Recognition of an ArsR/SmtB transcription factor by a minibinder

The target was an actinomycete transcription factor of the ArsR/SmtB family. Its binding site was largely helical, with contributions from loops and a strand, and the binder was a helical protein of 85 residues.

Target sequence: MDADPAVPDRRPATVAEARALAHPVRLRILRLLGETDLTNRELADVLGRDPATVLHHLRQLVAAGFVEPLDVRRGRRNARERPYRSTGRSWWLSAPEEETPAGPLSEGQRGATAALAALRDELDDAGGDAVVGMARFVLHLSPTDLARLDAELLEVLDRWQLGDAERRDQPAYGGFVLLHELRPGVGPGSPAPD

Starting binder sequence: GYGEDFEEITPEAVKEIIEIVEEEFPGFNAKEMKEAFEEALAEDPPEAVIKEWLEVLIEAHDIYSGGDTTSDLYKLLKKALKKVQ

Folding the sequences together gives this model.
């Protein structure tokens, strides 16, 4: 009966956490493990990847705290197998407080690139008419209003996350939200391409 | 045998070991593993990446061999890991 206190506040991801999430295979593993506990071989079969390569990605996710290994059990032909479980940590992380590196991509750009690649793979796997909604937009906002918009989007998602565990008999839908700057210099009077 | 010739465990040595694992276990995808290794080398210090890959390769041997700890390849991998600890 001793229910725990309120859901924890979001915090910025560390650089190590952000790096662990900045790979399309690892993002896909996390979504798969969010649905059910799976072994390395089961993940490899779904992803169409070598089990040893998937093991590498699992080790990275375990080290960063996003996945936990469960107790070894006996599987087919008495083979020992180890299921893995998502910790749920990534839901409660915000973008890292990164310093702009001199390198070719920032941590945020690497994360966004990984998420786009994972989304592409997930849409390919879902097939057919998997898309149920999409919004593309441009808004002109002060920095304060941009931060408010970002917080409002997260608040809506958190509200729907409430009670999700009791809806697991319903179909699963993935989503992705990315807010980004546009290149300066596109202004009034510029011809629009077709 | 294999591995007595790995005096130092360099990134090149790890790539050779990856190839040896594929030779022993043709289901192992050396190309995919080497690509992941190169990605990691671009992001992190080589010493840490080498140690991590040797640990992964030992577990890959476990997966593909069914837990055989007597093979020459297993002994190579354990010896290489010991050198980088």
């Amino acid at each position: 009966m001793d229910a725990d206190p309120a859901v924890p506040d979001r915090r910025p991801a560390t650089v190590a956490e952000a790096r662990a999430l900045a790979h399309p295979v690892r993002l896909r593993i996390l979504r798969l493990l969010g649905e059910t506990d799976l072994t390395n071989r089961e993940l490899a079969d779904v992803l169409g990847r070598d089990p040893a390569t998937v093991l590498h990605h699992l080790r990275q996710l375990v080290a960063a705290g996003f996945v936990e290994p469960l107790d070894v059990r006996r599987g087919r032909r008495n083979a020992r197998e180890r299921p893995y479980r998502s910790t749920g940590r990534s839901w409660w992380l915000s973008a890292p407080e990164e310093e702009t590196p001199a390198g070719p991509l920032s941590e945020g750009q690497r994360g966004a690139t990984a998420a786009l690649a994972a989304l592409r793979d997930e849409l390919d796997d879902a097939g057919g008419d998997a898309v149920v909604g999409m919004a593309r937009f441009v808004l002109h906002l002060s920095p304060t209003d941009l931060a408010r918009l970002d917080a409002e989007l997260l608040e809506v998602l958190d509200r729907w996350q409430l009670g999700d565990a009791e809806r697991r008999d319903q179909p699963a839908y993935g989503g992705f939200v990315l807010l980004h700057e546009l290149r300066p210099g596109v202004g009034p009077g510029s011809p629009a391409p077709d | 045998g294999y591995g007595e010739d790995f005096e130092e465990i360099t990134p090149e040595a790890v790539k050779e070991i990856i190839e040896i694992v594929e030779e022993e276990f043709p289901g192992f995808n050396a190309k995919e593993m080497k690509e992941a290794f190169e990605e990691a080398l671009a992001e992190d210090p080589p010493e840490a990446v080498i140690k991590e890959w040797l640990e992964v390769l030992i577990e890959a041997h476990d997966i593909y061999s069914g837990g055989d700890t007597t093979s020459d390849l297993y002994k190579l991998l354990k010896k290489a890991l010991k050198k980088v600890q």

On the target, Pro51, Ala52, Thr53, Leu55 and His56 lay between the charged Arg49 and Asp50 and the basic Arg59, while Arg19 and His23 joined the site from earlier in the chain. Each mutant was made from the working design, the best binder up to that point, and compared with it. All structures and outcomes here came from computed predictions, not measurements.

The first mutant combined Gly3 to Glu in a loop, Ala13 to Ser in helix 1 and Val56 to Ile in helix 3. Predicted affinity was about the same, and the mutations were not kept. Binder positions 3 and 13 had no lasting target contact before or after. Val56 had only grazed target Ala52, Leu55, His56 and Arg59, whereas the larger isoleucine rested against them, without evident benefit.

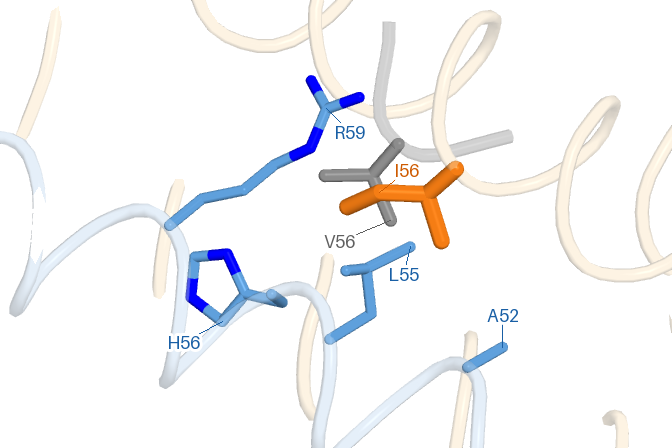
Binder Val56 to Ile, with the old side chain in gray, the new one in orange, and target Ala52, Leu55, His56 and Arg59 in blue. Each close-up shows one of several predicted models, with close polar atoms joined by dashes; the text follows the consensus of the predictions, so the two can differ.

Asn29 to His in a loop, Glu39 to Ser in helix 2 and Glu59 to Phe in helix 3 came together, and the modelled interface deteriorated. Asn29 had hydrogen-bonded through its backbone to target Asp50, Glu39 had bonded to target His23, and Glu59 had lain against target Leu55. The mutant could not be placed reliably on the target, and no single mutation could be blamed.

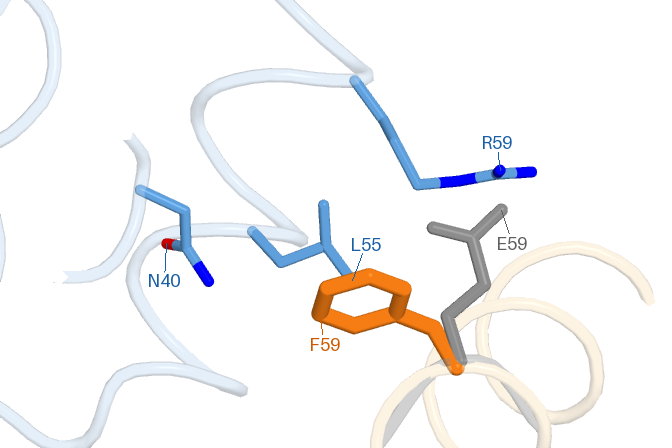
Binder Glu59 to Phe, laid onto the earlier pose, with target Asn40, Leu55 and Arg59.

Asn29 to Gln alone was predicted to bind worse. Besides its backbone bond, the asparagine had fitted closely against target Asp50. Glutamine keeps the amide but adds a methylene group, so the loop may have needed the shorter side chain, although no dependable structure emerged to confirm this.

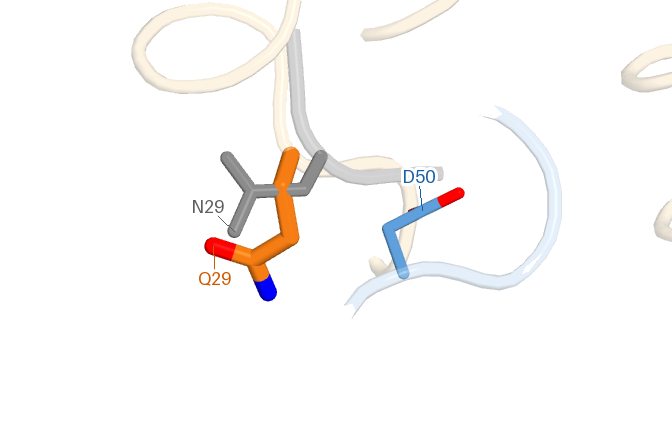
Binder Asn29 to Gln beside target Asp50.

With Phe28 to His in the loop, Glu32 to Leu in helix 2 and Trp53 to His in helix 3, predicted affinity was lower. Phe28 had covered target Ala52, and Trp53 had leaned on target His56. Glu32 had formed a salt bridge with target Arg49 and a hydrogen bond to the backbone of target Asp50. Smaller rings or the missing charge could each have contributed, but the new arrangement was uncertain.

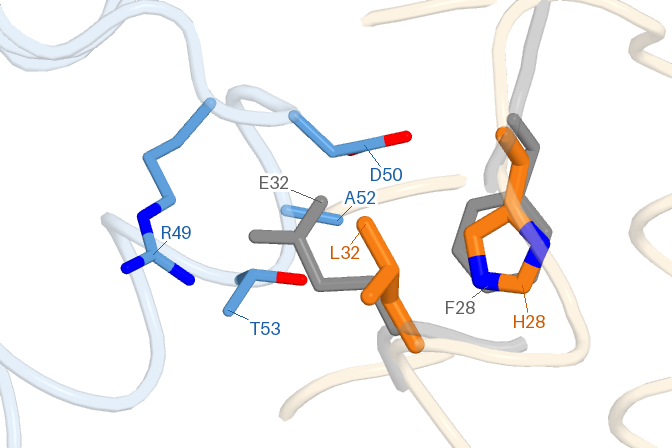
Binder Glu32 to Leu and Phe28 to His, laid onto the earlier pose, with target Arg49, Asp50, Ala52 and Thr53.

Glu59 to Leu, made singly, was predicted to bind more weakly. The glutamate's contact had been with the nonpolar target Leu55, ordinarily a good partner for leucine, yet the mutant found no clear binding position. The carboxylate perhaps mattered because target Arg59 was nearby.

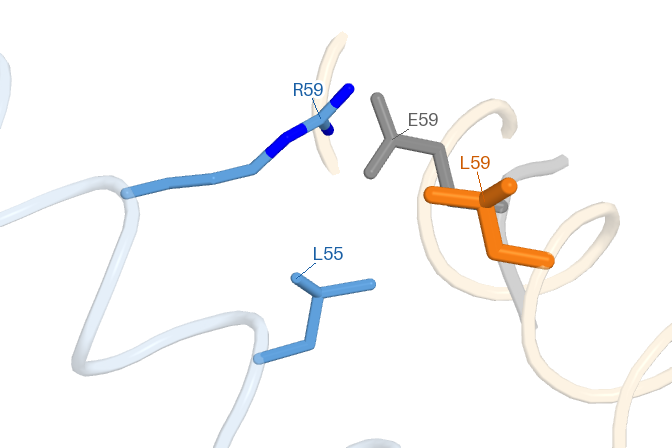
Binder Glu59 to Leu with target Leu55 and Arg59.

Gly27 to Glu, in the loop before helix 2, left predicted affinity essentially unchanged and was not carried forward. Both residues merely brushed target Asp50, so the added charge apparently had little to act on.

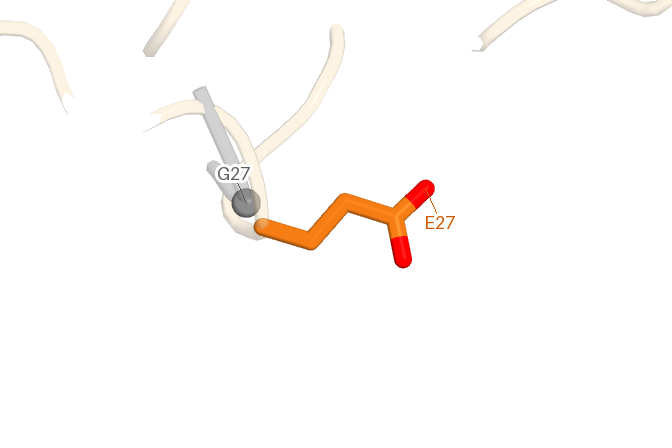
Binder Gly27 to Glu, with no target residue close enough to be drawn.

Glu32 to Leu was then joined by Glu52 to Tyr and Glu59 to Tyr, both in helix 3, and the modelled interface deteriorated. The mutations removed the acids that had paired with target Arg49 and Arg59, along with the one beside target Leu55. No reliable complex resulted, plausibly because the binder now complemented this basic surface less well.

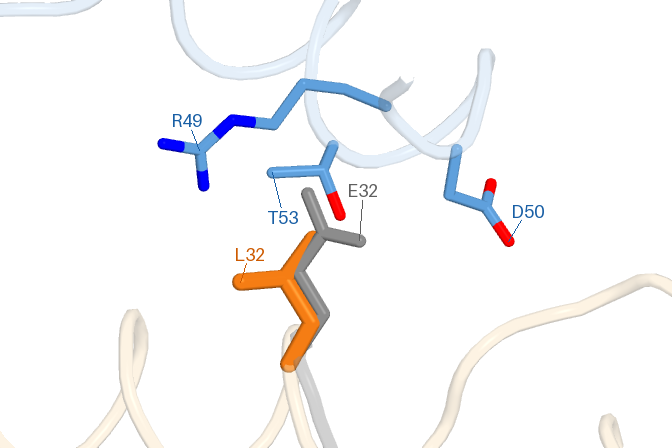
Binder Glu32 to Leu, laid onto the earlier pose, with target Arg49, Asp50 and Thr53.

Val56 to Lys lowered predicted affinity. Valine had sat lightly over target Ala52, Leu55, His56 and Arg59, and the lysine's contacts could not be established. Since isoleucine had been tolerated, the likely difficulty was a long, positive side chain on a partly nonpolar patch beside an arginine.

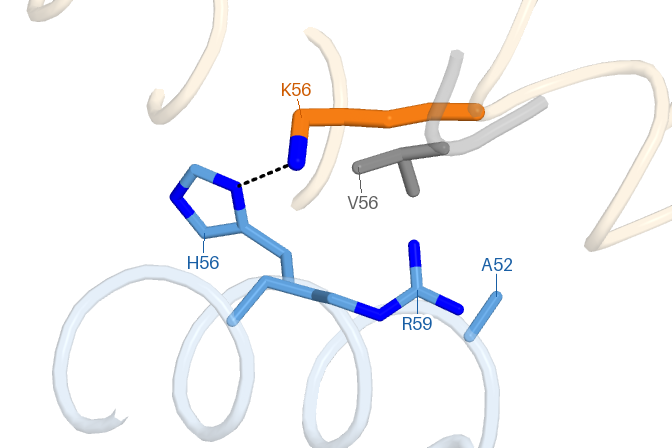
Binder Val56 to Lys with target Ala52, His56 and Arg59.

A mutant carrying Asn29 to Tyr, Glu52 to Asn and, further along helix 3, Tyr64 to Arg was predicted to bind worse. Asn29 and Tyr64 had both hydrogen-bonded to target Asp50, while Glu52 had paired with target Arg59. With both regions altered and the resulting geometry in doubt, the effects could not be separated.

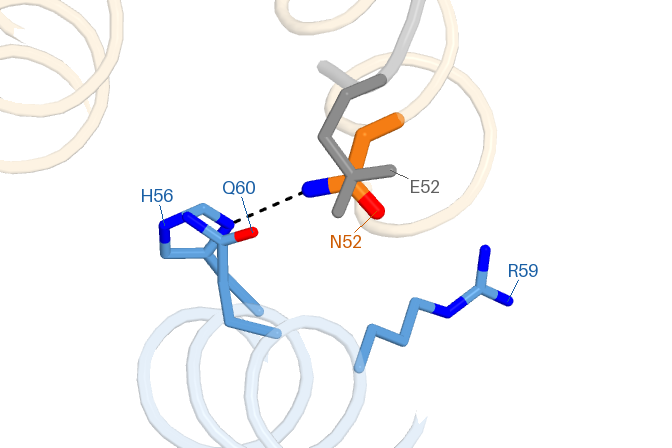
Binder Glu52 to Asn with target His56, Arg59 and Gln60.

For Glu59 to Ile, predicted affinity was lower, and the starting sequence remained the working design. No trustworthy model showed whether isoleucine preserved the contact with target Leu55. Its agreement with the leucine result suggested that nonpolar bulk could not replace the acid.

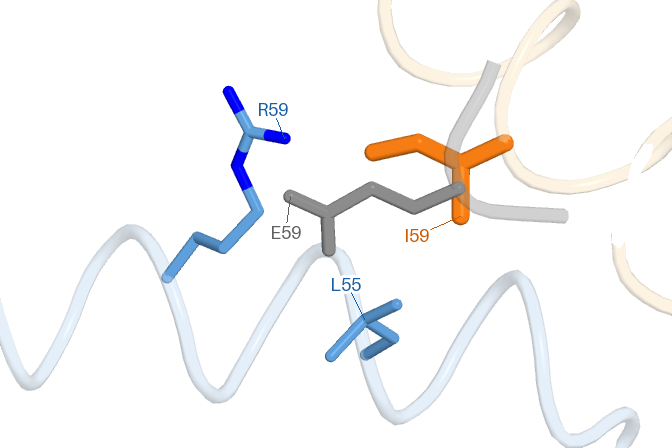
Binder Glu59 to Ile with target Leu55 and Arg59.

Glu32 to Thr was predicted to bind far more tightly and became the working design. Threonine gave up the salt bridge to target Arg49 and the packing against target Arg49 and Thr53, and hydrogen-bonded to target Asp50. Elsewhere, binder Phe28 gained contact with target Pro51, binder Ala36 met target Thr53, and binder Glu52 bonded to target His56. Binder Asn29 and Tyr64 lost their bonds to target Asp50. The shorter side chain may have let the binder settle differently, with gains that outweighed the losses.

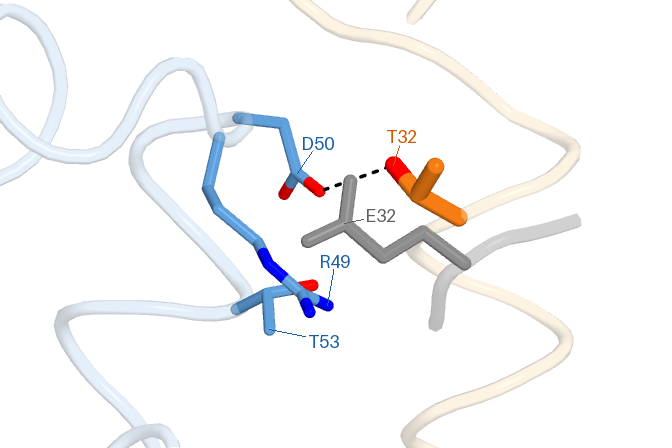
Binder Glu32 to Thr with target Arg49, Asp50 and Thr53.

When Thr32 to Arg, Glu52 to Pro and Glu59 to Val were introduced, the modelled interface deteriorated sharply. Thr32 had bonded to target Asp50, and in this working design both glutamates had formed salt bridges with target Arg59. The mutant had no well-defined placement. Losing those bridges, bringing a positive charge near target Arg49 and straining helix 3 with proline were all possible causes.

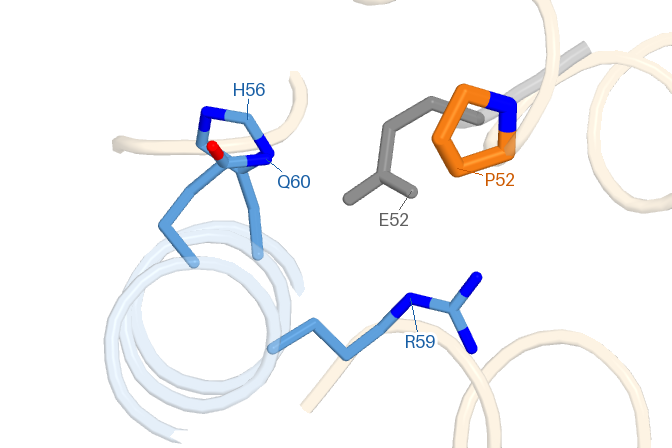
Binder Glu52 to Pro, laid onto the earlier pose, with target His56, Arg59 and Gln60.

Phe28 to Leu was predicted to bind more weakly. The ring had spanned target Pro51 and Ala52, but leucine reached only the proline. Binder Trp53 also lost contact with target Ala52, and binder Tyr64 with target Arg41, although binder Asp62 now touched target Arg80. The broad aromatic face seemed to support the packing around it.

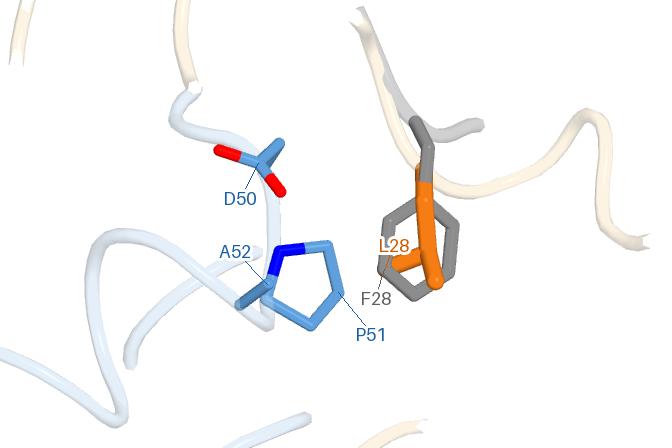
Binder Phe28 to Leu with target Asp50, Pro51 and Ala52.

After Glu59 to Tyr alone, predicted affinity was far lower. Glutamate had offered both packing against target Leu55 and a charge for target Arg59. The tyrosine's position was unresolved, but a bulky, neutral ring presumably could not serve both roles, in keeping with the other uncharged replacements here.

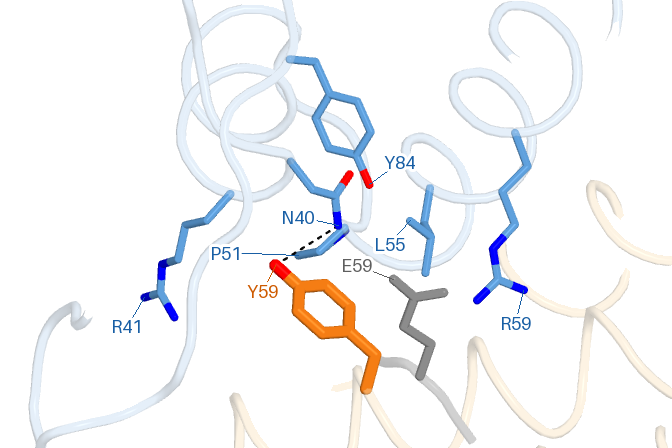
Binder Glu59 to Tyr with target Asn40, Arg41, Pro51, Leu55, Arg59 and Tyr84.

Ile18 to Phe in helix 1 was combined with Gly27 to Ile and the reversion Thr32 to Glu. The modelled interface improved, and this mutant became the working design. Binder position 18 had no persistent target contact in either form. Ile27 pressed against target Pro51, which glycine had hardly reached, and Glu32 recovered its salt bridge to target Arg49 and its bond to the backbone of target Asp50. Binder Asn29 also re-engaged that aspartate, while target Thr53 gained contact with binder Trp53 and lost it with binder Ala36. Nonpolar cover for the proline was a reasonable explanation, but no mutant separated it from an indirect effect of Phe18.

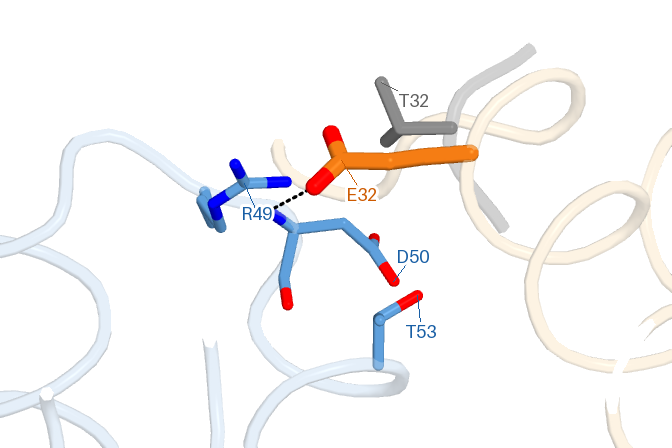
Binder Thr32 to Glu with target Arg49, Asp50 and Thr53.

Glu39 to Asn was predicted to bind far worse and was discarded. The glutamate had hydrogen-bonded to target His23, and its replacement yielded no convincing complex. Asparagine is shorter and neutral, so reach, charge or both may have been needed.

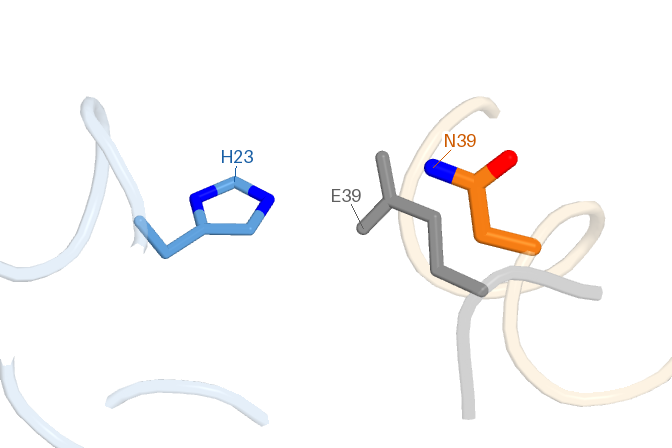
Binder Glu39 to Asn, laid onto the earlier pose, with target His23.

The best design overall therefore differed from the start only by Ile18 to Phe and Gly27 to Ile, position 32 having returned to glutamate. Its interface was modelled with confidence, and it was predicted to bind far better than the starting binder.

Final binder sequence: GYGEDFEEITPEAVKEIFEIVEEEFPIFNAKEMKEAFEEALAEDPPEAVIKEWLEVLIEAHDIYSGGDTTSDLYKLLKKALKKVQ

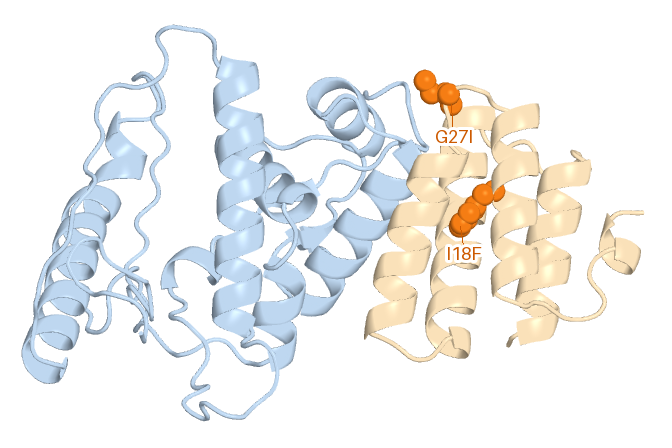
The whole final complex, with the target in pale blue, the binder in pale orange, and binder Phe18 and Ile27 as orange spheres.

The predictions favored a nonpolar centre bordered by acids. At the centre, binder Ile27 and Phe28 covered target Pro51, and binder Phe28, Met33, Trp53, Val56 and Ala60 gathered around target Ala52. Binder position 28 preferred phenylalanine to leucine, position 56 accepted valine or isoleucine, and Ile27 was favored in company with Phe18.

At the border, the models favored binder Glu39 opposite target His23, binder Asn29 beside target Asp50, and binder Glu59 against target Leu55 and Arg59. Binder Glu52 and Glu55 also paired with that arginine, and binder Glu43 and Asp44 with target Arg19, though none of these was tested singly. Binder position 32 did well with a hydrogen-bond partner for target Asp50, either threonine or glutamate according to context. The changes to avoid in the binder, on these predictions, were hydrophobic or aromatic residues at 59, a shorter neutral residue at 39, larger residues at 29 and lysine at 56.